Nanobody design against a phage tail assembly protein

The target is a phage tail assembly protein from Pseudomonadota, or possibly one domain of it: MDITLKHPVKLATGQTIGKVTLRRPKVKDLKAAQRVSDKAEEQELALIALLAGLTPEDIEELDLADYKAIAESFRAMLDTQG

The starting nanobody, numbered sequentially along its chain, is: QVQLQESGGGLVQAGDSLRLSCTTSGSSVRYYNMGWFRQAPGEEREFGASISILGTTEYADSVKGRFTISRDNAKNTVYLQMNSLKAEDTAVYYCAAAVMAGSVRLGLADYWGQGTQVTVSS

A model of the two together, with the target as the first chain:
Amino acid sequence: MDITLKHPVKLATGQTIGKVTLRRPKVKDLKAAQRVSDKAEEQELALIALLAGLTPEDIEELDLADYKAIAESFRAMLDTQG
Amino acid sequence: QVQLQESGGGLVQAGDSLRLSCTTSGSSVRYYNMGWFRQAPGEEREFGASISILGTTEYADSVKGRFTISRDNAKNTVYLQMNSLKAEDTAVYYCAAAVMAGSVRLGLADYWGQGTQVTVSS
Repeated sequence: MDITLKHPVKLATGQTIGKVTLRRPKVKDLKAAQRVSDKAEEQELALIALLAGLTPEDIEELDLADYKAIAESFRAMLDTQG
Repeated sequence: QVQLQESGGGLVQAGDSLRLSCTTSGSSVRYYNMGWFRQAPGEEREFGASISILGTTEYADSVKGRFTISRDNAKNTVYLQMNSLKAEDTAVYYCAAAVMAGSVRLGLADYWGQGTQVTVSS
């Protein structure tokens, strides 16, 4: 699933991206995210980073509106998972 | 678009228990980070409890150990079980839903219910 960024972001690698691609989540991704923290917002960020193939630090550099759009798409993936 | 409707409020005595319900329509409760806030007269809206999409619960210190948030996806409902109620728990209780987990805890939720009154007499 692709999310077009309204505000392109420069990654730690120096690369600028205008799109984030989320893969479908697996059970191991949920477990890994849960181990990061007891805080729901940190677990969410970690899971999105795993699904996007980015670091949590790179995700933290996103415009908040773009992060919200990614979170909306993530939620929709859970809704459509059969 | 999701709509939230609270129910279960009322007048109870200190020490009593009460269970609030928040029913979602337009989408499933399972796909939102959900929470309960409360507001006493003349005060700001205060975080009470939350449950994330991933099932992580958080509680304000003032209610921890007495209140329990839970989710029933089959009924599209989030519950707040309130035990050992005190006069200081008197407030309008609001259900909240958010796409982002951090938004609920911070009171920046995307959707809010209209509130249900809980009054605890001494």

All structures and binding effects described here come from computation, and none has been measured in a laboratory.

The first step combines N33R in the binder's CDR1 with T56S in CDR2, and predicted affinity falls sharply. In the starting design, N33 only grazes target E44, while T56 rests against target A40 and hydrogen bonds to Q43. The model cannot place the variant with confidence, and this step alone cannot say which swap is responsible. The starting design remains the incumbent, the best so far.

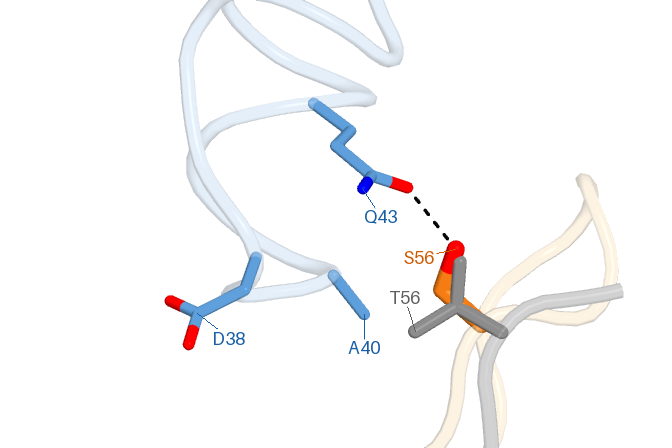
T56S is shown with the old side chain in gray, the new one in orange, and target residues D38, A40 and Q43 in blue. The close-ups each come from a single predicted structure, whose polar contacts are dashed; the description keeps to bonds found in a majority of the models.

S52N, in CDR2, underperforms in silico. The serine makes only slight contact with target A40, whereas asparagine packs against it and hydrogen bonds to Q43. Binder I53 also gains contact with target F74, but L54 loses its packing on target L47, and T56 its packing on A40. The larger side chain may win its hydrogen bond at the cost of unseating its neighbors.

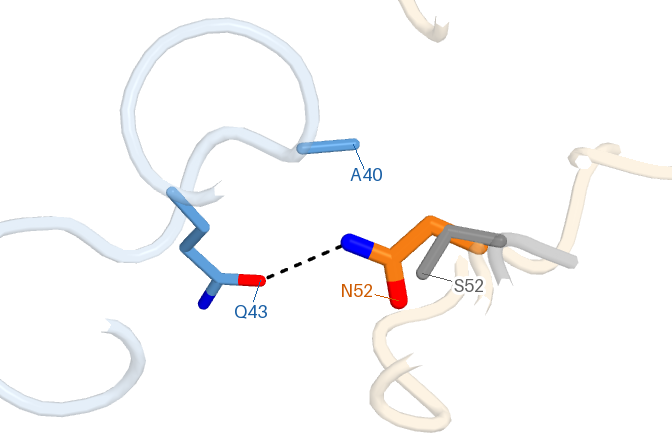
S52N is shown with target A40 and Q43.

Pairing S27R in CDR1 with D110S in CDR3 gives a design expected to be a much weaker binder. In the incumbent, S27 brushes target R75 and D110 forms a salt bridge with target K68. No reliable pose emerges for the variant. Adding a positive charge near R75 and removing the partner of K68 are both plausible costs, but they cannot be separated here.

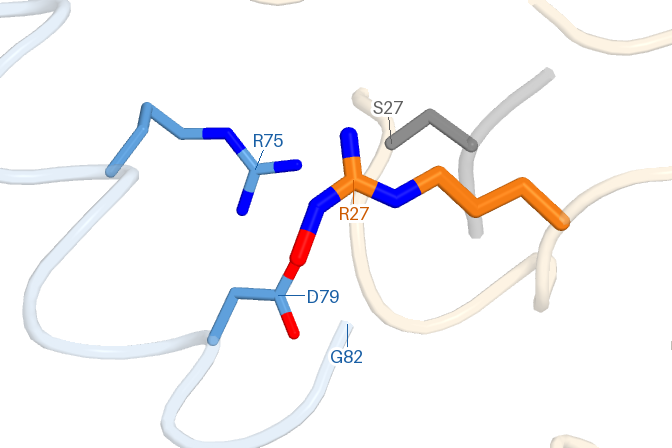
S27R is shown with target R75, D79 and G82.

The next step makes T56S alone, and predicted affinity is essentially unchanged. Serine keeps the packing on target A40 and the hydrogen bond to Q43, and adds a hydrogen bond to the backbone of D38. The threonine methyl therefore seems dispensable, which points to N33R, alone or in combination, as the trouble in the first step. With no clear gain, the incumbent keeps T56.

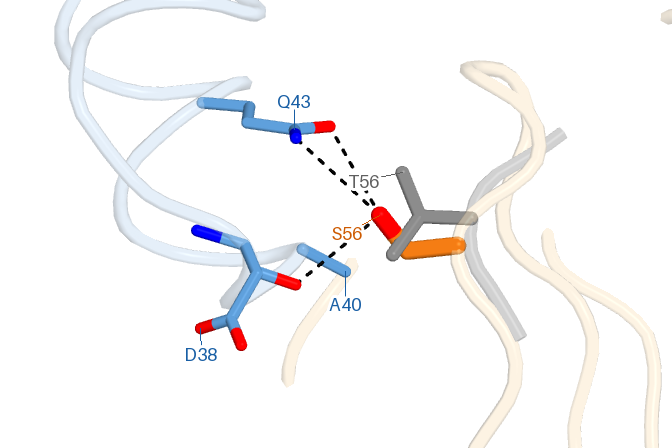
T56S is shown with target D38, A40 and Q43.

With T56Y, the design is far less likely to bind, by the model. No dependable pose replaces the one in which threonine meets target A40 and Q43. Tyrosine also has a hydroxyl, but carries it at the far end of a large ring, so this site probably needs a short side chain.

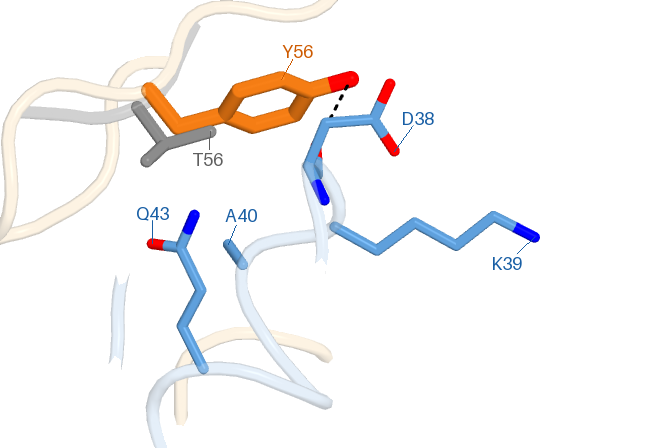
T56Y is shown with target D38, K39, A40 and Q43.

S52D is computed to be strongly unfavorable. The light touch of serine on target A40 gives way to a complex the model cannot settle. Both asparagine and aspartate are larger than serine, which suggests limited room. Aspartate may fare especially badly because it also brings a negative charge toward a stretch of target that includes D38, E41 and E44.

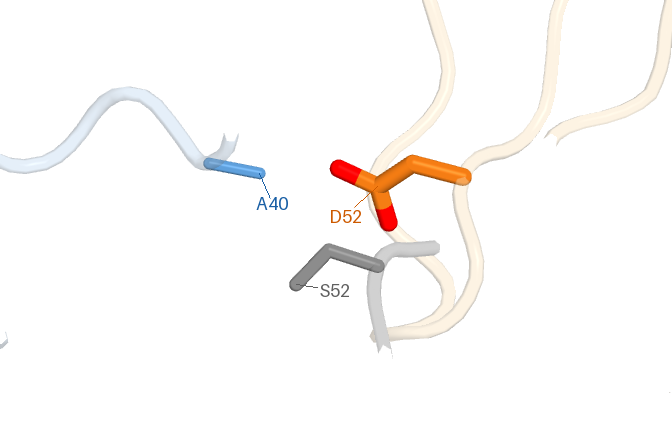
S52D is shown with target A40.

Predicted affinity drops steeply with A101P, in CDR3. The alanine nestles against target A40, E41 and E44, and its backbone hydrogen bonds to E44. Proline has no backbone NH to donate and restricts the shape of the loop. Either property could explain the loss, although the variant's pose is too uncertain to tell.

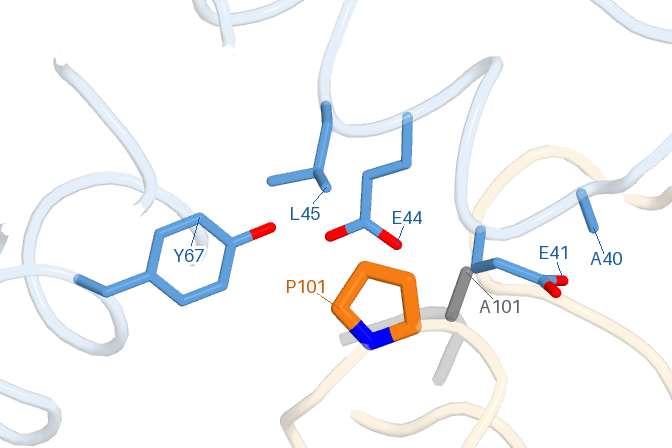
A101P is shown with target A40, E41, E44, L45 and Y67.

Y32E, in CDR1, performs about as well as the incumbent in silico. Tyrosine lies against target R75, and glutamate keeps that contact while adding a salt bridge. Binder Y31 loses its packing on R75, while I53 gains contact with R75 and L78. The charge pair may simply repay what the aromatic ring contributed, and Y32 stays.

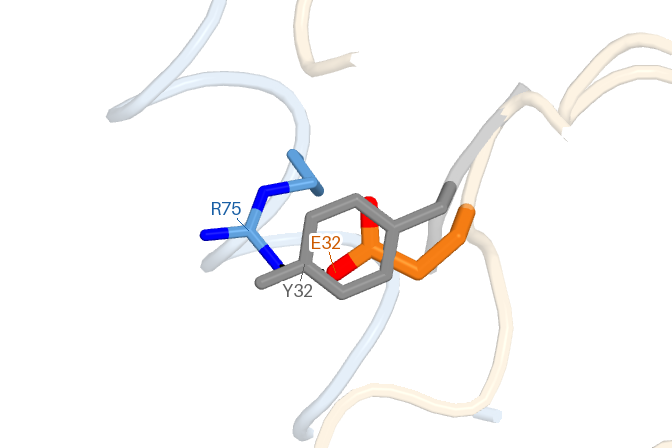
Y32E is shown with target R75.

N33T is expected to make a far weaker binder. The asparagine has only marginal contact with target E44, yet replacing it leaves no trustworthy pose, and the contacts do not explain why. Since both arginine and threonine appear in poorly scoring designs, N33 may help to shape the binder's own loops.

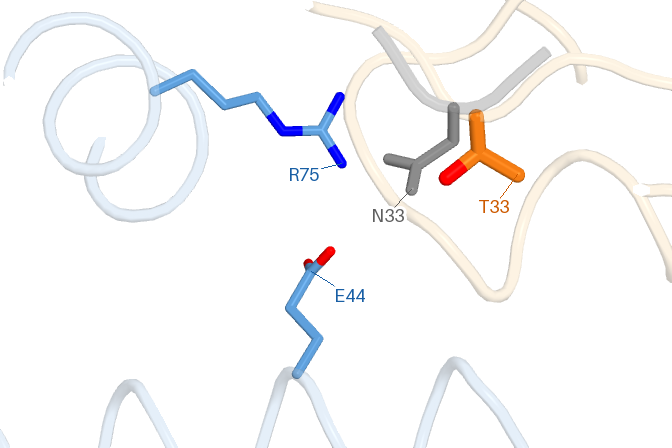
N33T is shown with target E44 and R75.

The CDR3 swap M100F underperforms by a wide margin in silico. Methionine lies across target L64, Y67 and K68, and the phenylalanine variant cannot be docked convincingly. Both side chains are hydrophobic, but a rigid ring may not fit where a flexible chain can bend around its neighbors.

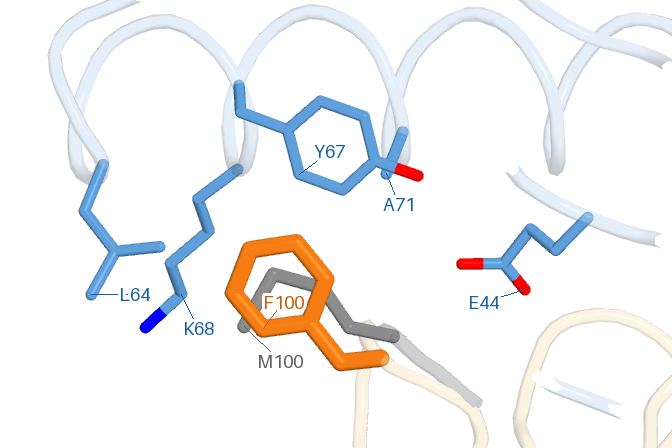
M100F is shown with target E44, L64, Y67, K68 and A71.

At the same position, M100T raises predicted affinity. Threonine still packs against target Y67 and K68 but no longer reaches L64, and binder A101 loses its packing on target E44. The contacts alone do not explain the gain. Taken with the phenylalanine result, it suggests that a compact side chain lets CDR3 sit more comfortably against this helix. This design becomes the incumbent.

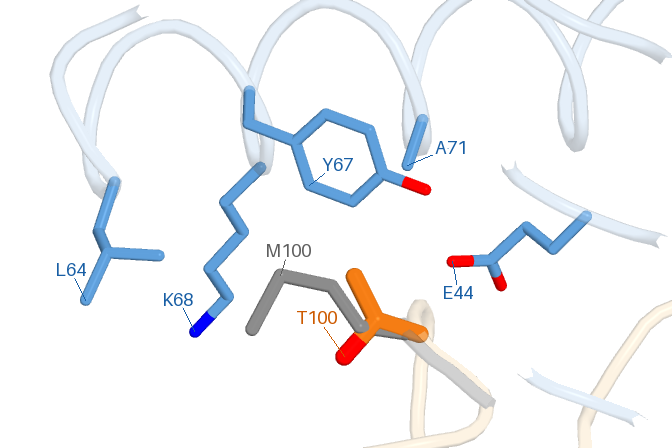
M100T is shown with target E44, L64, Y67, K68 and A71.

L54G, in CDR2, leaves the design much less likely to bind, by the model. In the incumbent, the leucine packs against target Q43 and L47, and its backbone hydrogen bonds to Q34. The variant has no well-defined pose. Glycine removes the hydrophobic side chain and loosens the backbone, so it probably costs both packing and loop order.

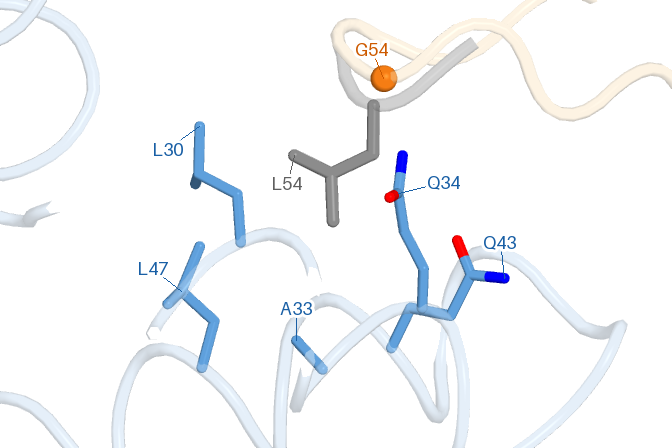
L54G, laid onto the earlier design's pose, is shown with target L30, A33, Q34, Q43 and L47.

D110W is computed to be highly unfavorable. Tryptophan cannot make the aspartate's salt bridge with target K68, and the model finds no convincing placement. The earlier design containing D110S also did badly, though alongside another swap. Losing the negative charge is a cause that fits both, with the bulk of tryptophan a possible further cost.

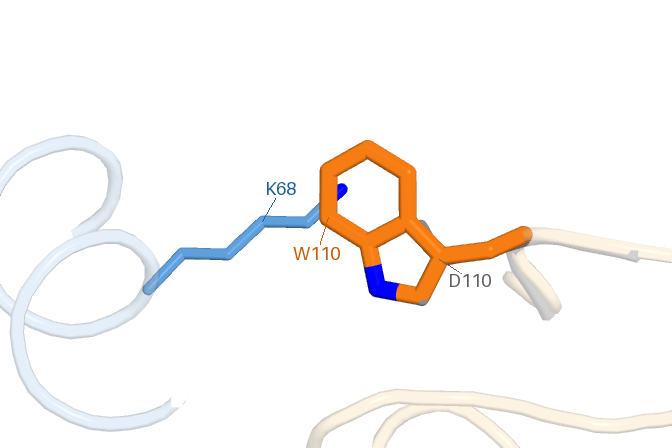
D110W, laid onto the earlier design's pose, is shown with target K68.

When T56Y is combined with E58D in CDR2, predicted affinity falls a long way. In the incumbent, T56 contacts target A40 and Q43, while E58 only skims K39 and A40. The variant's pose is unresolved. T56Y was already very costly alone, so this step says little about E58D beyond its failure to rescue the tyrosine.

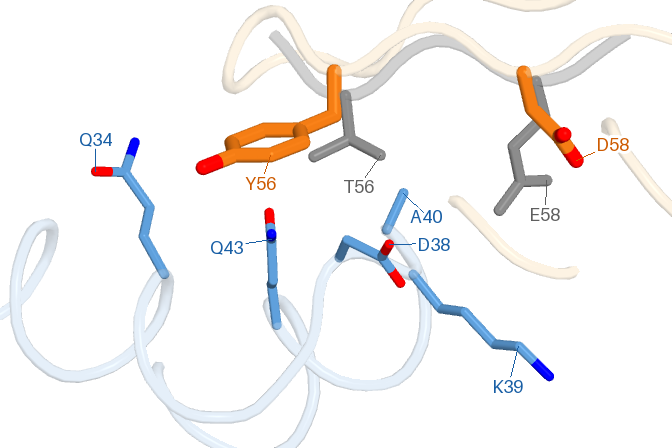
T56Y and E58D are shown with target Q34, D38, K39, A40 and Q43.

S28P in CDR1, together with L106R in CDR3, outperforms the incumbent in silico. Position 28 has no steady contact with the target before or after. L106 has none either, but R106 forms a salt bridge with target E41. In CDR1, binder R30 gains a salt bridge with target D79, and Y31 gains a hydrogen bond to D79 and a backbone hydrogen bond to R75. Y31 loses its packing on target L78, and L54 its hydrogen bond to Q34.

Arginine suits the acidic patch around E41, and proline may steady CDR1, but neither swap is tested alone, so the credit belongs to the pair. Both are carried forward.

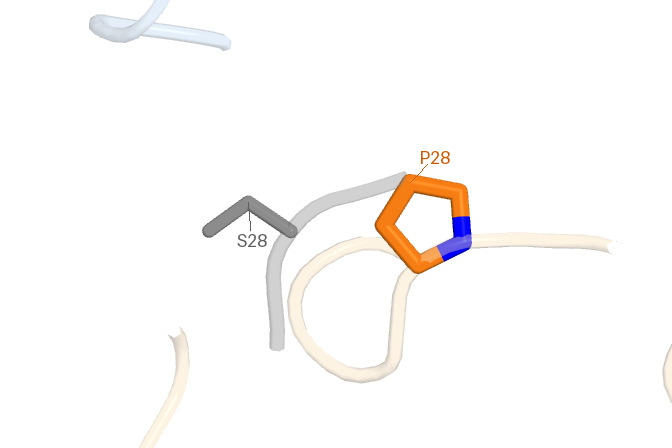
S28P is shown with no target residue close enough to be drawn.

Y31T, in CDR1, is expected to give a stronger binder. The tyrosine packs against target R75 and D79, with hydrogen bonds to D79 and, through its backbone, to R75. Threonine hydrogen bonds to R75 and packs against L78 and D79. Around it, binder P28 now touches target D79, I53 touches F74, and R30 trades its salt bridge with D79 for a hydrogen bond to the backbone of L78. The smaller residue seems to let the loop settle closer to the end of this helix, and the swap joins the incumbent.

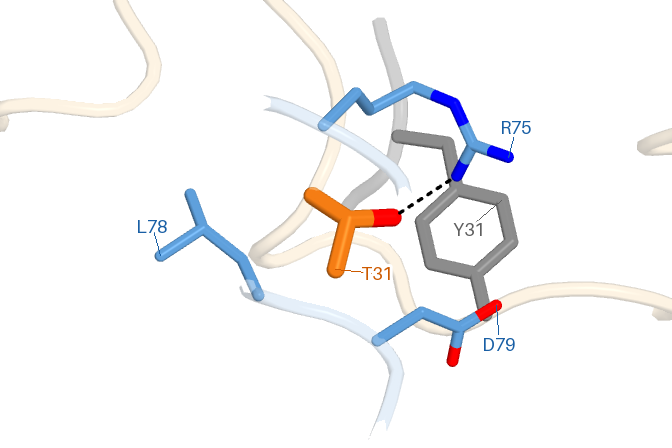
Y31T is shown with target R75, L78 and D79.

Next door, Y32P is computed to be very unfavorable. Where tyrosine rests on target R75, proline hardly reaches it. CDR1 also loses the contacts of P28 with D79, R30 with L78, and the T31 hydrogen bond to R75. New packing in CDR2, of I53 on target R75, L54 on L30 and T56 on Q43, does not compensate. Glutamate was tolerated here earlier, so the likely problem is proline's short reach and constrained backbone, more than the missing aromatic ring.

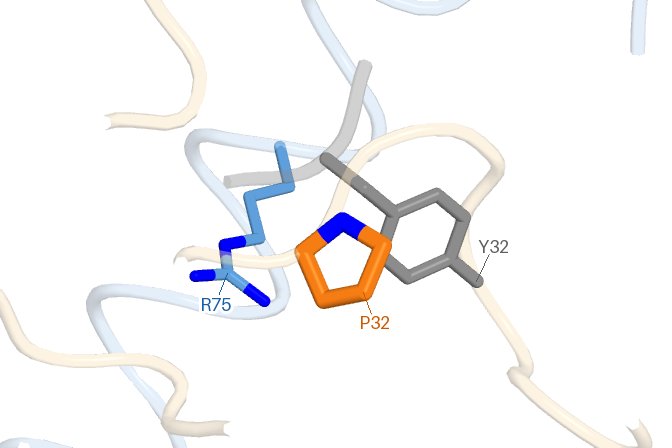
Y32P is shown with target R75.

V99I, in CDR3, leaves predicted affinity about level. Isoleucine keeps valine's packing on target A71 and E72 and extends to K68, while binder A101 regains contact with target E44. There appears to be room for the extra carbon but little benefit from it, so V99 stays.

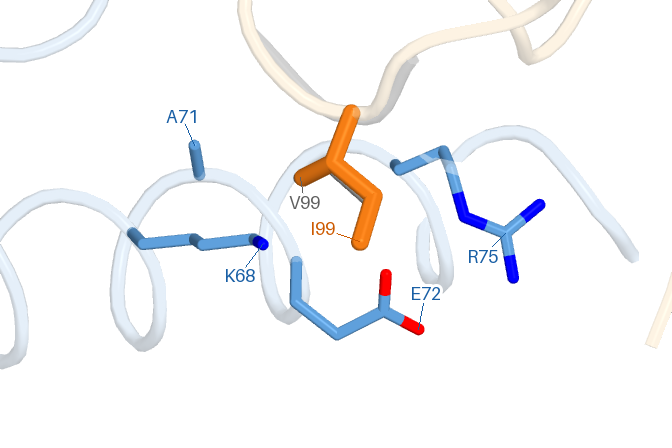
V99I is shown with target K68, A71, E72 and R75.

The best design overall carries S28P, Y31T, M100T and L106R. It is predicted to bind far better than the start, and its modelled interface is confident. Its sequence is: QVQLQESGGGLVQAGDSLRLSCTTSGSPVRTYNMGWFRQAPGEEREFGASISILGTTEYADSVKGRFTISRDNAKNTVYLQMNSLKAEDTAVYYCAAAVTAGSVRRGLADYWGQGTQVTVSS

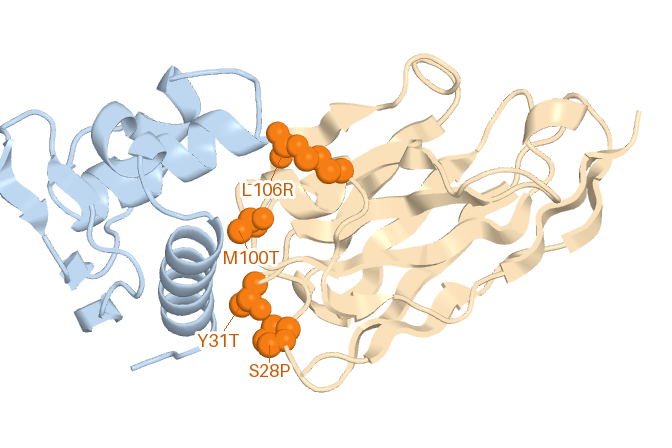
The whole final complex is shown with the target in pale blue, the binder in pale orange, and side chains that differ from the start as orange spheres.

Against this target, the predictions favor compact side chains on the helices, flanked by complementary charges. In CDR3, that means valine or isoleucine at 99 against target A71 and E72, threonine at 100 against Y67 and K68, and alanine at 101 with its backbone free to hydrogen bond to E44. Binder D110 pairs with target K68 and R106 with E41, although the arginine's benefit is seen only together with P28.

In CDR1, the model prefers threonine to tyrosine at 31, against target R75, L78 and D79, and accepts tyrosine or glutamate at 32 to engage R75. In CDR2, it favors leucine at 54 against target Q43 and L47, and a small hydroxyl side chain at 56 for A40 and Q43. Binder S52 and N33 are best kept despite their slight contacts.

The predictions argue against aromatic bulk at 56 or 100, proline at 32 or 101, glycine at 54, and giving up the acid at 110. An added hydrogen bond or salt bridge does not by itself raise predicted affinity, so each swap is best judged by what also happens to its neighbors.